Biochemist: The site on this hemerythrin domain-containing protein mixes greasy helical surface with acidic side chains, so a minibinder has to cover hydrocarbon without stranding charges.

Target: MSRRPDILGEFTADHRAVTDLLTRIEETPDGTATRGDLVARLTDLLFTHCAAEEEHLFPVVQHDVPDGGALVFSSIHDHLAIGQYLSDLQSLQPGDPAFTTLLSGLADTVRRHMAAEEKGLFPAARKALPASARAALGERVRADRAEVAEAGP

Starting binder: QDDIPRIYRRIRRIIRRVAKRFKGSDVDITEAVEEAIEELEEDEDLKDIVAEAKEELKKVVKKSKGGKRNVRIALWLFRLFVLLALLKKEEEEQ

Structural biologist: The binder lays its fourth helix along that surface, with its first helix alongside. Every structure and binding effect here comes from prediction, not from laboratory measurement.

Biochemist: Is predicted binding worse or better with Trp76Lys in the binder?

Structural biologist: Much worse. On the fourth helix, Trp76 packs against the target's Phe47, Cys50, Glu54 and Gly83 and hydrogen-bonds to Glu54. Lysine still reaches Phe47 and forms a salt bridge with Glu54, but loses the remaining packing. A charge pair apparently cannot replace that broad ring.

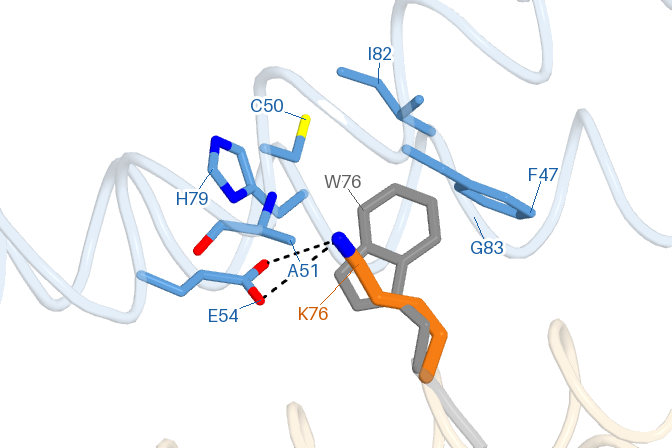
Trp76Lys near the target's Phe47, Cys50 and Glu54, with the old side chain gray, the new one orange and target residues blue. The close-ups each come from a single predicted structure, whose polar contacts are dashed; the description keeps to bonds found in a majority of the models.

Biochemist: I need a candidate at least as good as the incumbent, still the starting design. Does Arg69Glu/Trp76Phe/Lys88Pro clear that bar?

Structural biologist: No, it is predicted to fall far short, and cannot be placed reliably on the target. Glutamate could repel the target's Asp44, Arg69's partner; phenylalanine lacks tryptophan's hydrogen-bond donor; proline could disrupt the fourth helix. Their effects cannot be separated.

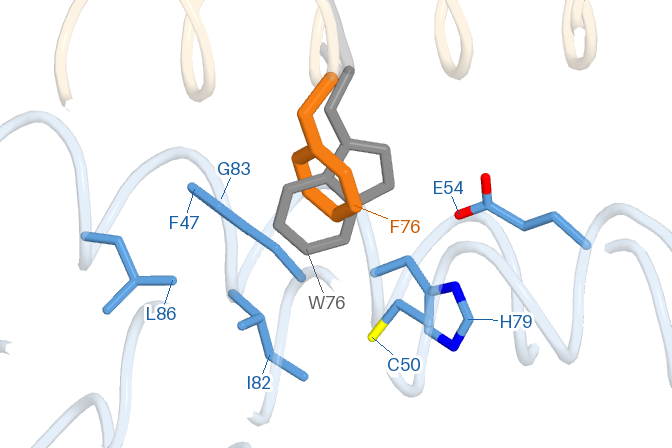
Trp76Phe with the target's Phe47, Cys50 and Glu54.

Biochemist: Evaluate Arg12Tyr/Leu77His/Leu84Trp: better binder, worse, or equivalent?

Structural biologist: A far worse predicted binder. First-helix Arg12 loses its salt bridges to the target's Glu55 and Asp144, and neighboring Arg16 also loses Asp144. His77 adds contact with the target's Gln84, while Trp84 keeps Phe73 but leaves Ile76 and His77 on the target. Lost charge pairing and poorer packing may both contribute.

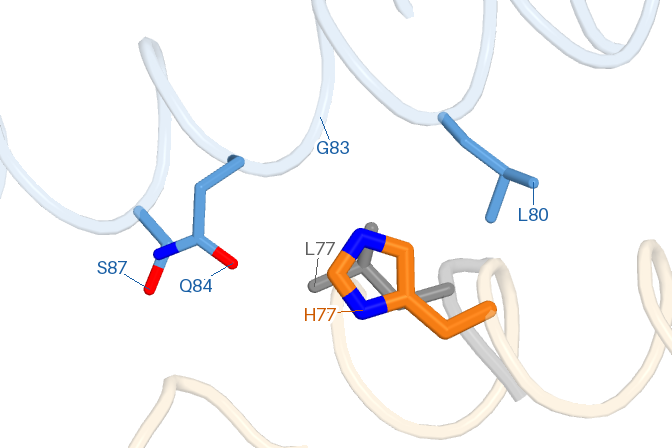
Leu77His beside the target's Gly83 and Gln84.

Biochemist: Does Arg72Gln make binding worse or better?

Structural biologist: Better, by prediction, so it becomes the incumbent. Both side chains, early in the fourth helix, rest against the target's Phe47, so contacts don't explain the gain. Perhaps a neutral amide sits more comfortably there.

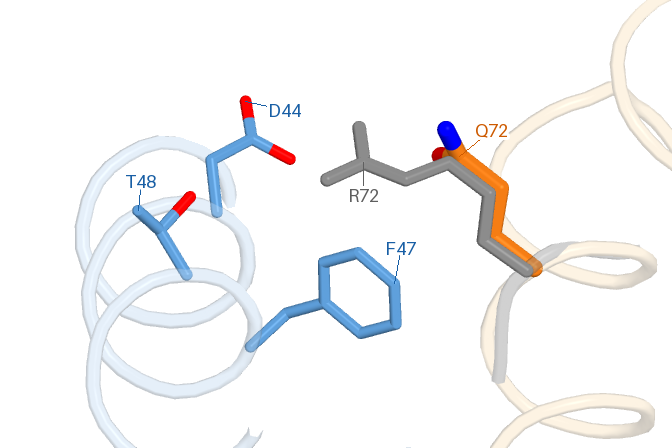
Arg72Gln near the target's Asp44 and Phe47.

Biochemist: With Gln72 carried forward, is Leu83Gln at least as good?

Structural biologist: No, its predicted binding falls far short. Glutamine still meets the target's Ile76, as leucine does, but probably pays for shedding water against a hydrocarbon that offers no hydrogen bonds.

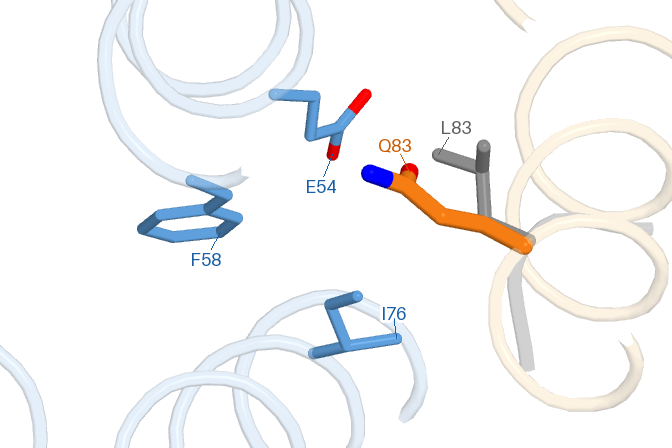
Leu83Gln with the target's Glu54, Phe58 and Ile76.

Biochemist: How does Phe81Leu/Leu83Ala/Glu90Ile rate?

Structural biologist: As a much worse binder in the prediction. Leu81 keeps the target's Leu80, and position 90 only grazes its Gln62 either way, but Ala83 scarcely reaches its Ile76. The binder's Arg9 also approaches the target's like-charged Arg140. Lost nonpolar bulk at 83 would fit the glutamine result, though this candidate doesn't isolate it.

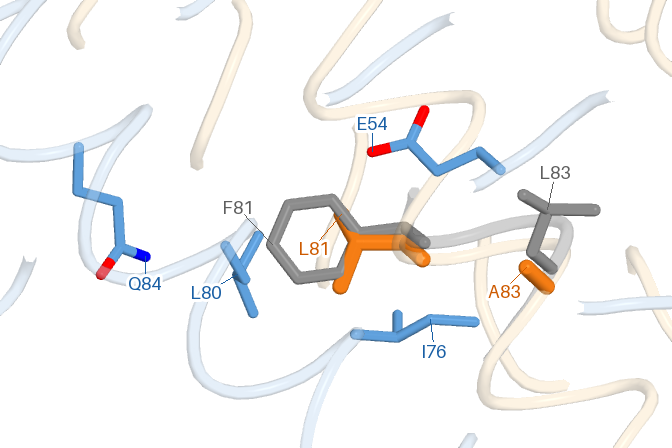
Phe81Leu/Leu83Ala near the target's Ile76 and Leu80.

Biochemist: Worse or better with Ile4Val/Arg69Tyr/Glu90Ser?

Structural biologist: Predicted worse. In the loop before the fourth helix, Arg69 pairs with the target's Asp44 and lies against Thr43 and Gln90; tyrosine trades these for Ser87. The binder's Asn70 also leaves Gln90. Shorter Val4 loosens contact with the target's Gln62, which Ser90, like glutamate, only brushes.

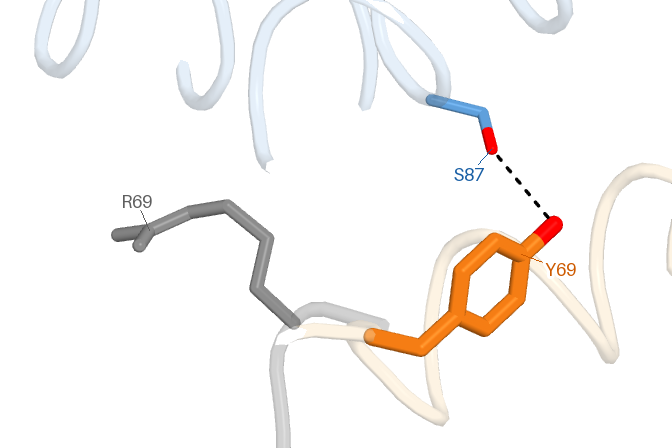
Arg69Tyr by the target's Ser87, with the old binder overlaid on the new pose.

Biochemist: Does Arg69Lys meet the incumbent's standard?

Structural biologist: No, it is expected to bind less well. Lysine keeps the target's Asp44 and Gln90 but loses Thr43. Charge alone seems insufficient; arginine's longer reach and flat guanidinium may matter.

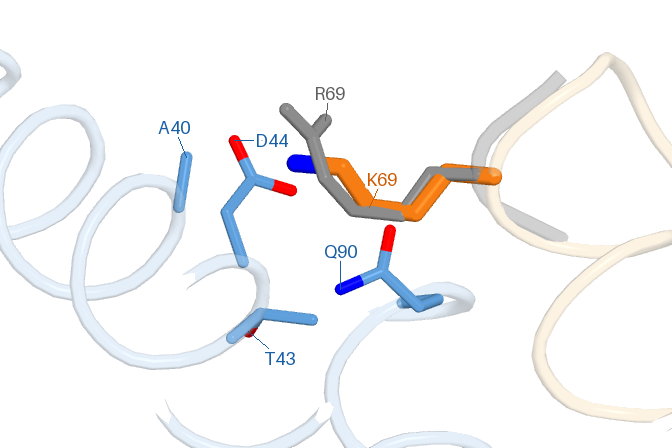
Arg69Lys with the target's Thr43, Asp44 and Gln90.

Biochemist: Assess Arg69Tyr by itself.

Structural biologist: A worse predicted binder. Tyrosine again settles on the target's Ser87 without the Asp44 salt bridge, and the binder's Gln72 leaves Phe47. This swap alone could therefore account for the earlier triple's decline.

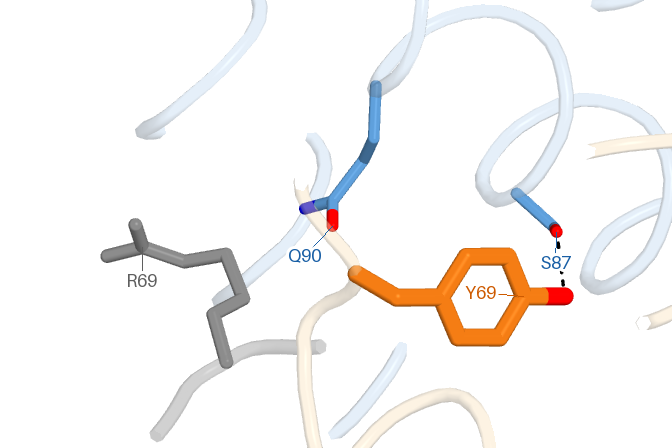
Arg69Tyr near the target's Ser87 and Gln90, with the old binder overlaid on the new pose.

Biochemist: Is binding worse or better with Leu77Met?

Structural biologist: Worse, as modelled. Leucine sits over the target's Gly83; flexible methionine also reaches its Leu80 and Gln84, while the binder's Gln72 loses Phe47. Touching more of the target need not improve the overall fit.

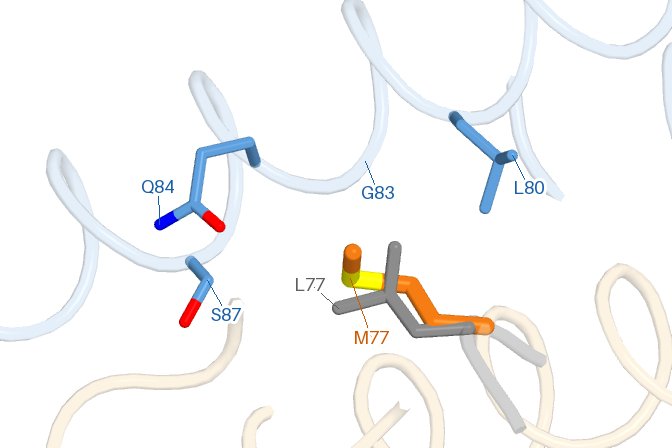
Leu77Met with the target's Leu80, Gly83 and Gln84.

Biochemist: Does Asp3Gln/Pro5Val/Arg79His clear the bar?

Structural biologist: Yes, it roughly matches in predicted binding, though the incumbent stays. Position 3 has no lasting target contact, and Val5 covers the target's Pro59 as proline does. Fourth-helix His79 gives up arginine's salt bridges to the target's Glu54 and Glu55, suggesting they are dispensable, unless the other swaps compensate.

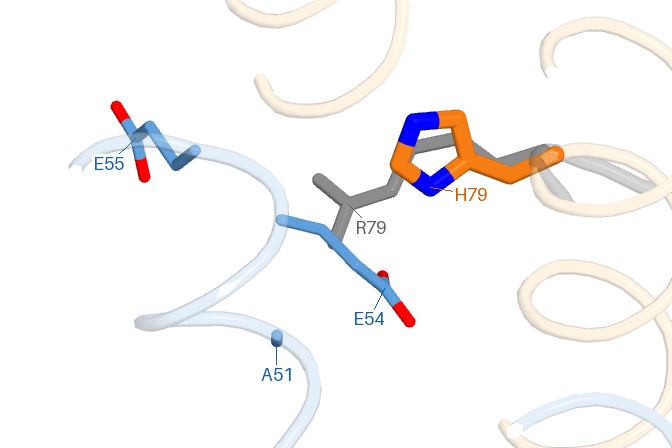
Arg79His near the target's Glu54 and Glu55.

Biochemist: Evaluate Leu77Met/Phe78Val/Leu84Arg.

Structural biologist: A better predicted binder, and the new incumbent. Met77 stays on the target's Gly83, and position 78 remains out of steady contact. Arg84 keeps the target's Phe73 and exchanges its Ile76 and His77 for Leu80, plausibly packing with the hydrocarbon stem. The binder's Leu87 gains the target's Gly69 and Ile76, while Pro5 leaves Pro59. Since methionine alone fares worse, the gain presumably needs one or both companions.

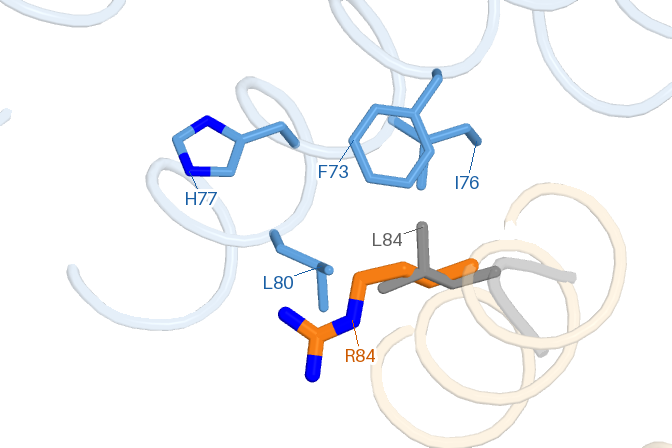
Leu84Arg with the target's Phe73, Ile76, His77 and Leu80.

Biochemist: Building on those swaps, is Lys63Arg/Leu80Asp/Arg84Leu worse or better?

Structural biologist: Predicted to be far worse. The binder's Leu80 nestles among the target's Glu54, Ile76, His79 and Leu80; aspartate puts a negative charge beside Glu54, and the binder's Trp76 loses its packing there. Arg63 keeps the target's Asp88, and Leu84 regains its Ile76. Repulsion and charge burial are my suspects, though aspartate isn't isolated.

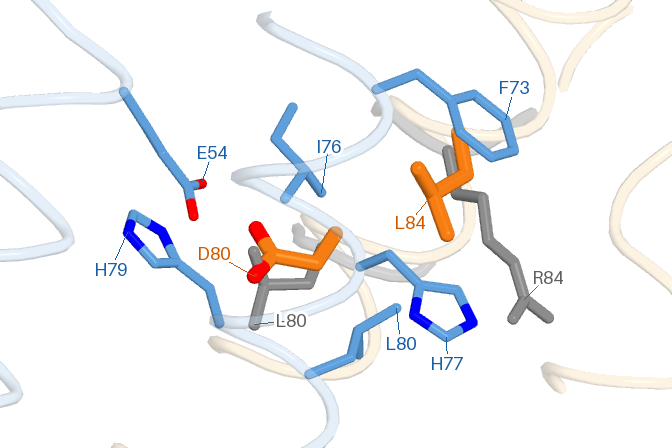
Leu80Asp/Arg84Leu near the target's Glu54, Phe73, Ile76 and Leu80.

Biochemist: Is Lys63Arg alone at least as good as the incumbent?

Structural biologist: Yes, about level in the prediction, without displacing it. Either base on the third helix pairs with the target's Asp88, although the binder's Lys23 loses its hydrogen bond to the target's Gly152 backbone. That points the preceding decline toward the swaps at 80 and 84.

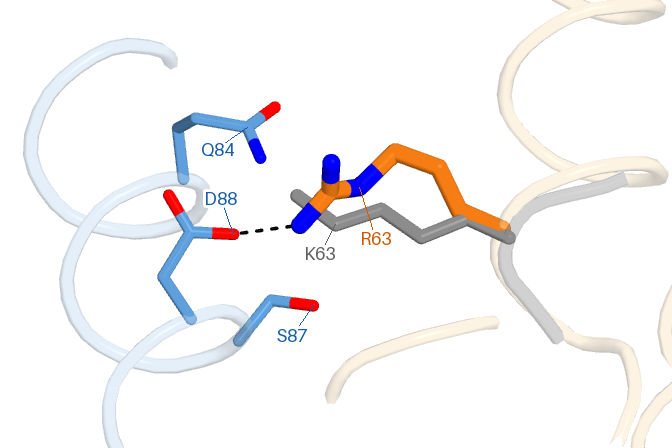
Lys63Arg beside the target's Asp88.

Biochemist: Judge Ile4Leu: better, worse, or equivalent?

Structural biologist: Worse, as computed. Both isomers contact the target's Gln62 from the first helix, but the binder's Arg79 loses Glu55 and its Leu87 loses Gly69. Different branching may nudge how the helices sit.

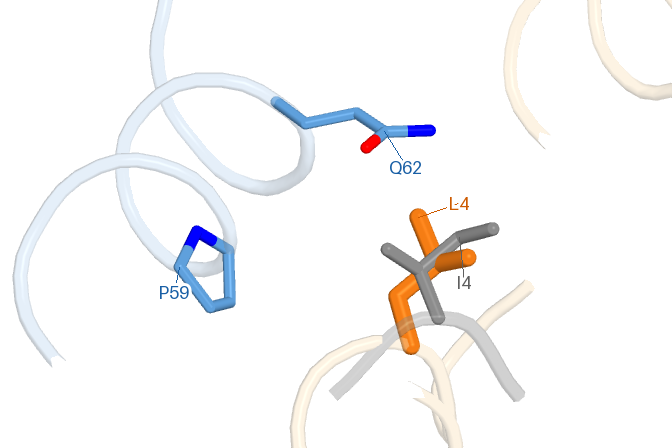
Ile4Leu near the target's Pro59 and Gln62.

Biochemist: Is binding worse or better with Ala51Glu?

Structural biologist: Neither; predicted binding is essentially unchanged, and the incumbent stays. This third-helix position makes no stable target contact with either side chain.

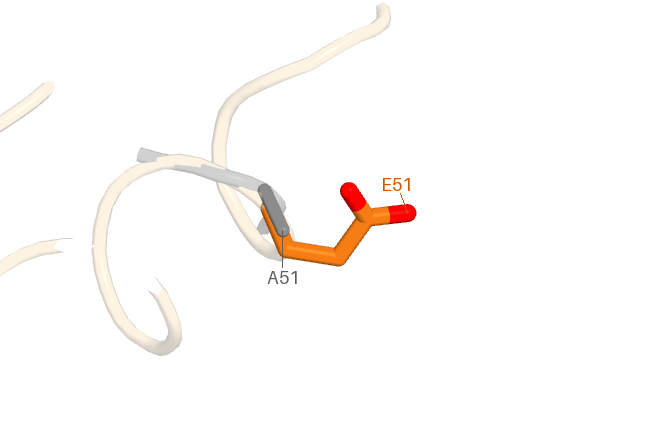
Ala51Glu, with no target residue close enough to draw.

Biochemist: Which design comes out best overall?

Structural biologist: The one carrying Arg72Gln/Leu77Met/Phe78Val/Leu84Arg. It has a confidently modelled interface and is predicted to bind far better than the start.

Final binder: QDDIPRIYRRIRRIIRRVAKRFKGSDVDITEAVEEAIEELEEDEDLKDIVAEAKEELKKVVKKSKGGKRNVQIALWMVRLFVLRALLKKEEEEQ

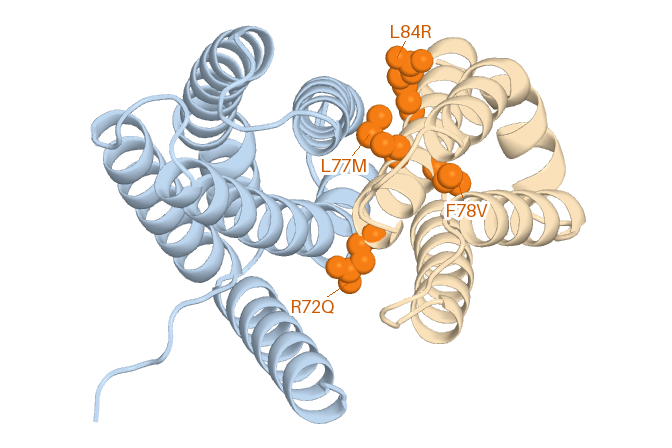
The whole final complex, target pale blue and binder pale orange, with side chains that differ from the start as orange spheres.

Biochemist: So what does this target want from a binder?

Structural biologist: The predictions favor a largely nonpolar fourth-helix face: Trp76 spanning the target's Phe47 and Gly83 and hydrogen-bonding to Glu54, with leucines at binder positions 80, 83 and 87 around the target's Ile76. They prefer glutamine to arginine at 72 and isoleucine to leucine at 4. Met77, Val78 and Arg84 are supported only as a set.

Around that core, the modelled binder sets Arg16 against the target's Glu55 and Asp144, and either lysine or arginine at 63 against Asp88. Arginine is favored at 69, though in the final model it hydrogen-bonds to the target's Ser87 instead of pairing with Asp44.

The predictions argue against trading Trp76's ring for a charge, making 83 polar and, less certainly, shrinking 83 or placing an acid at 80 beside the target's Glu54.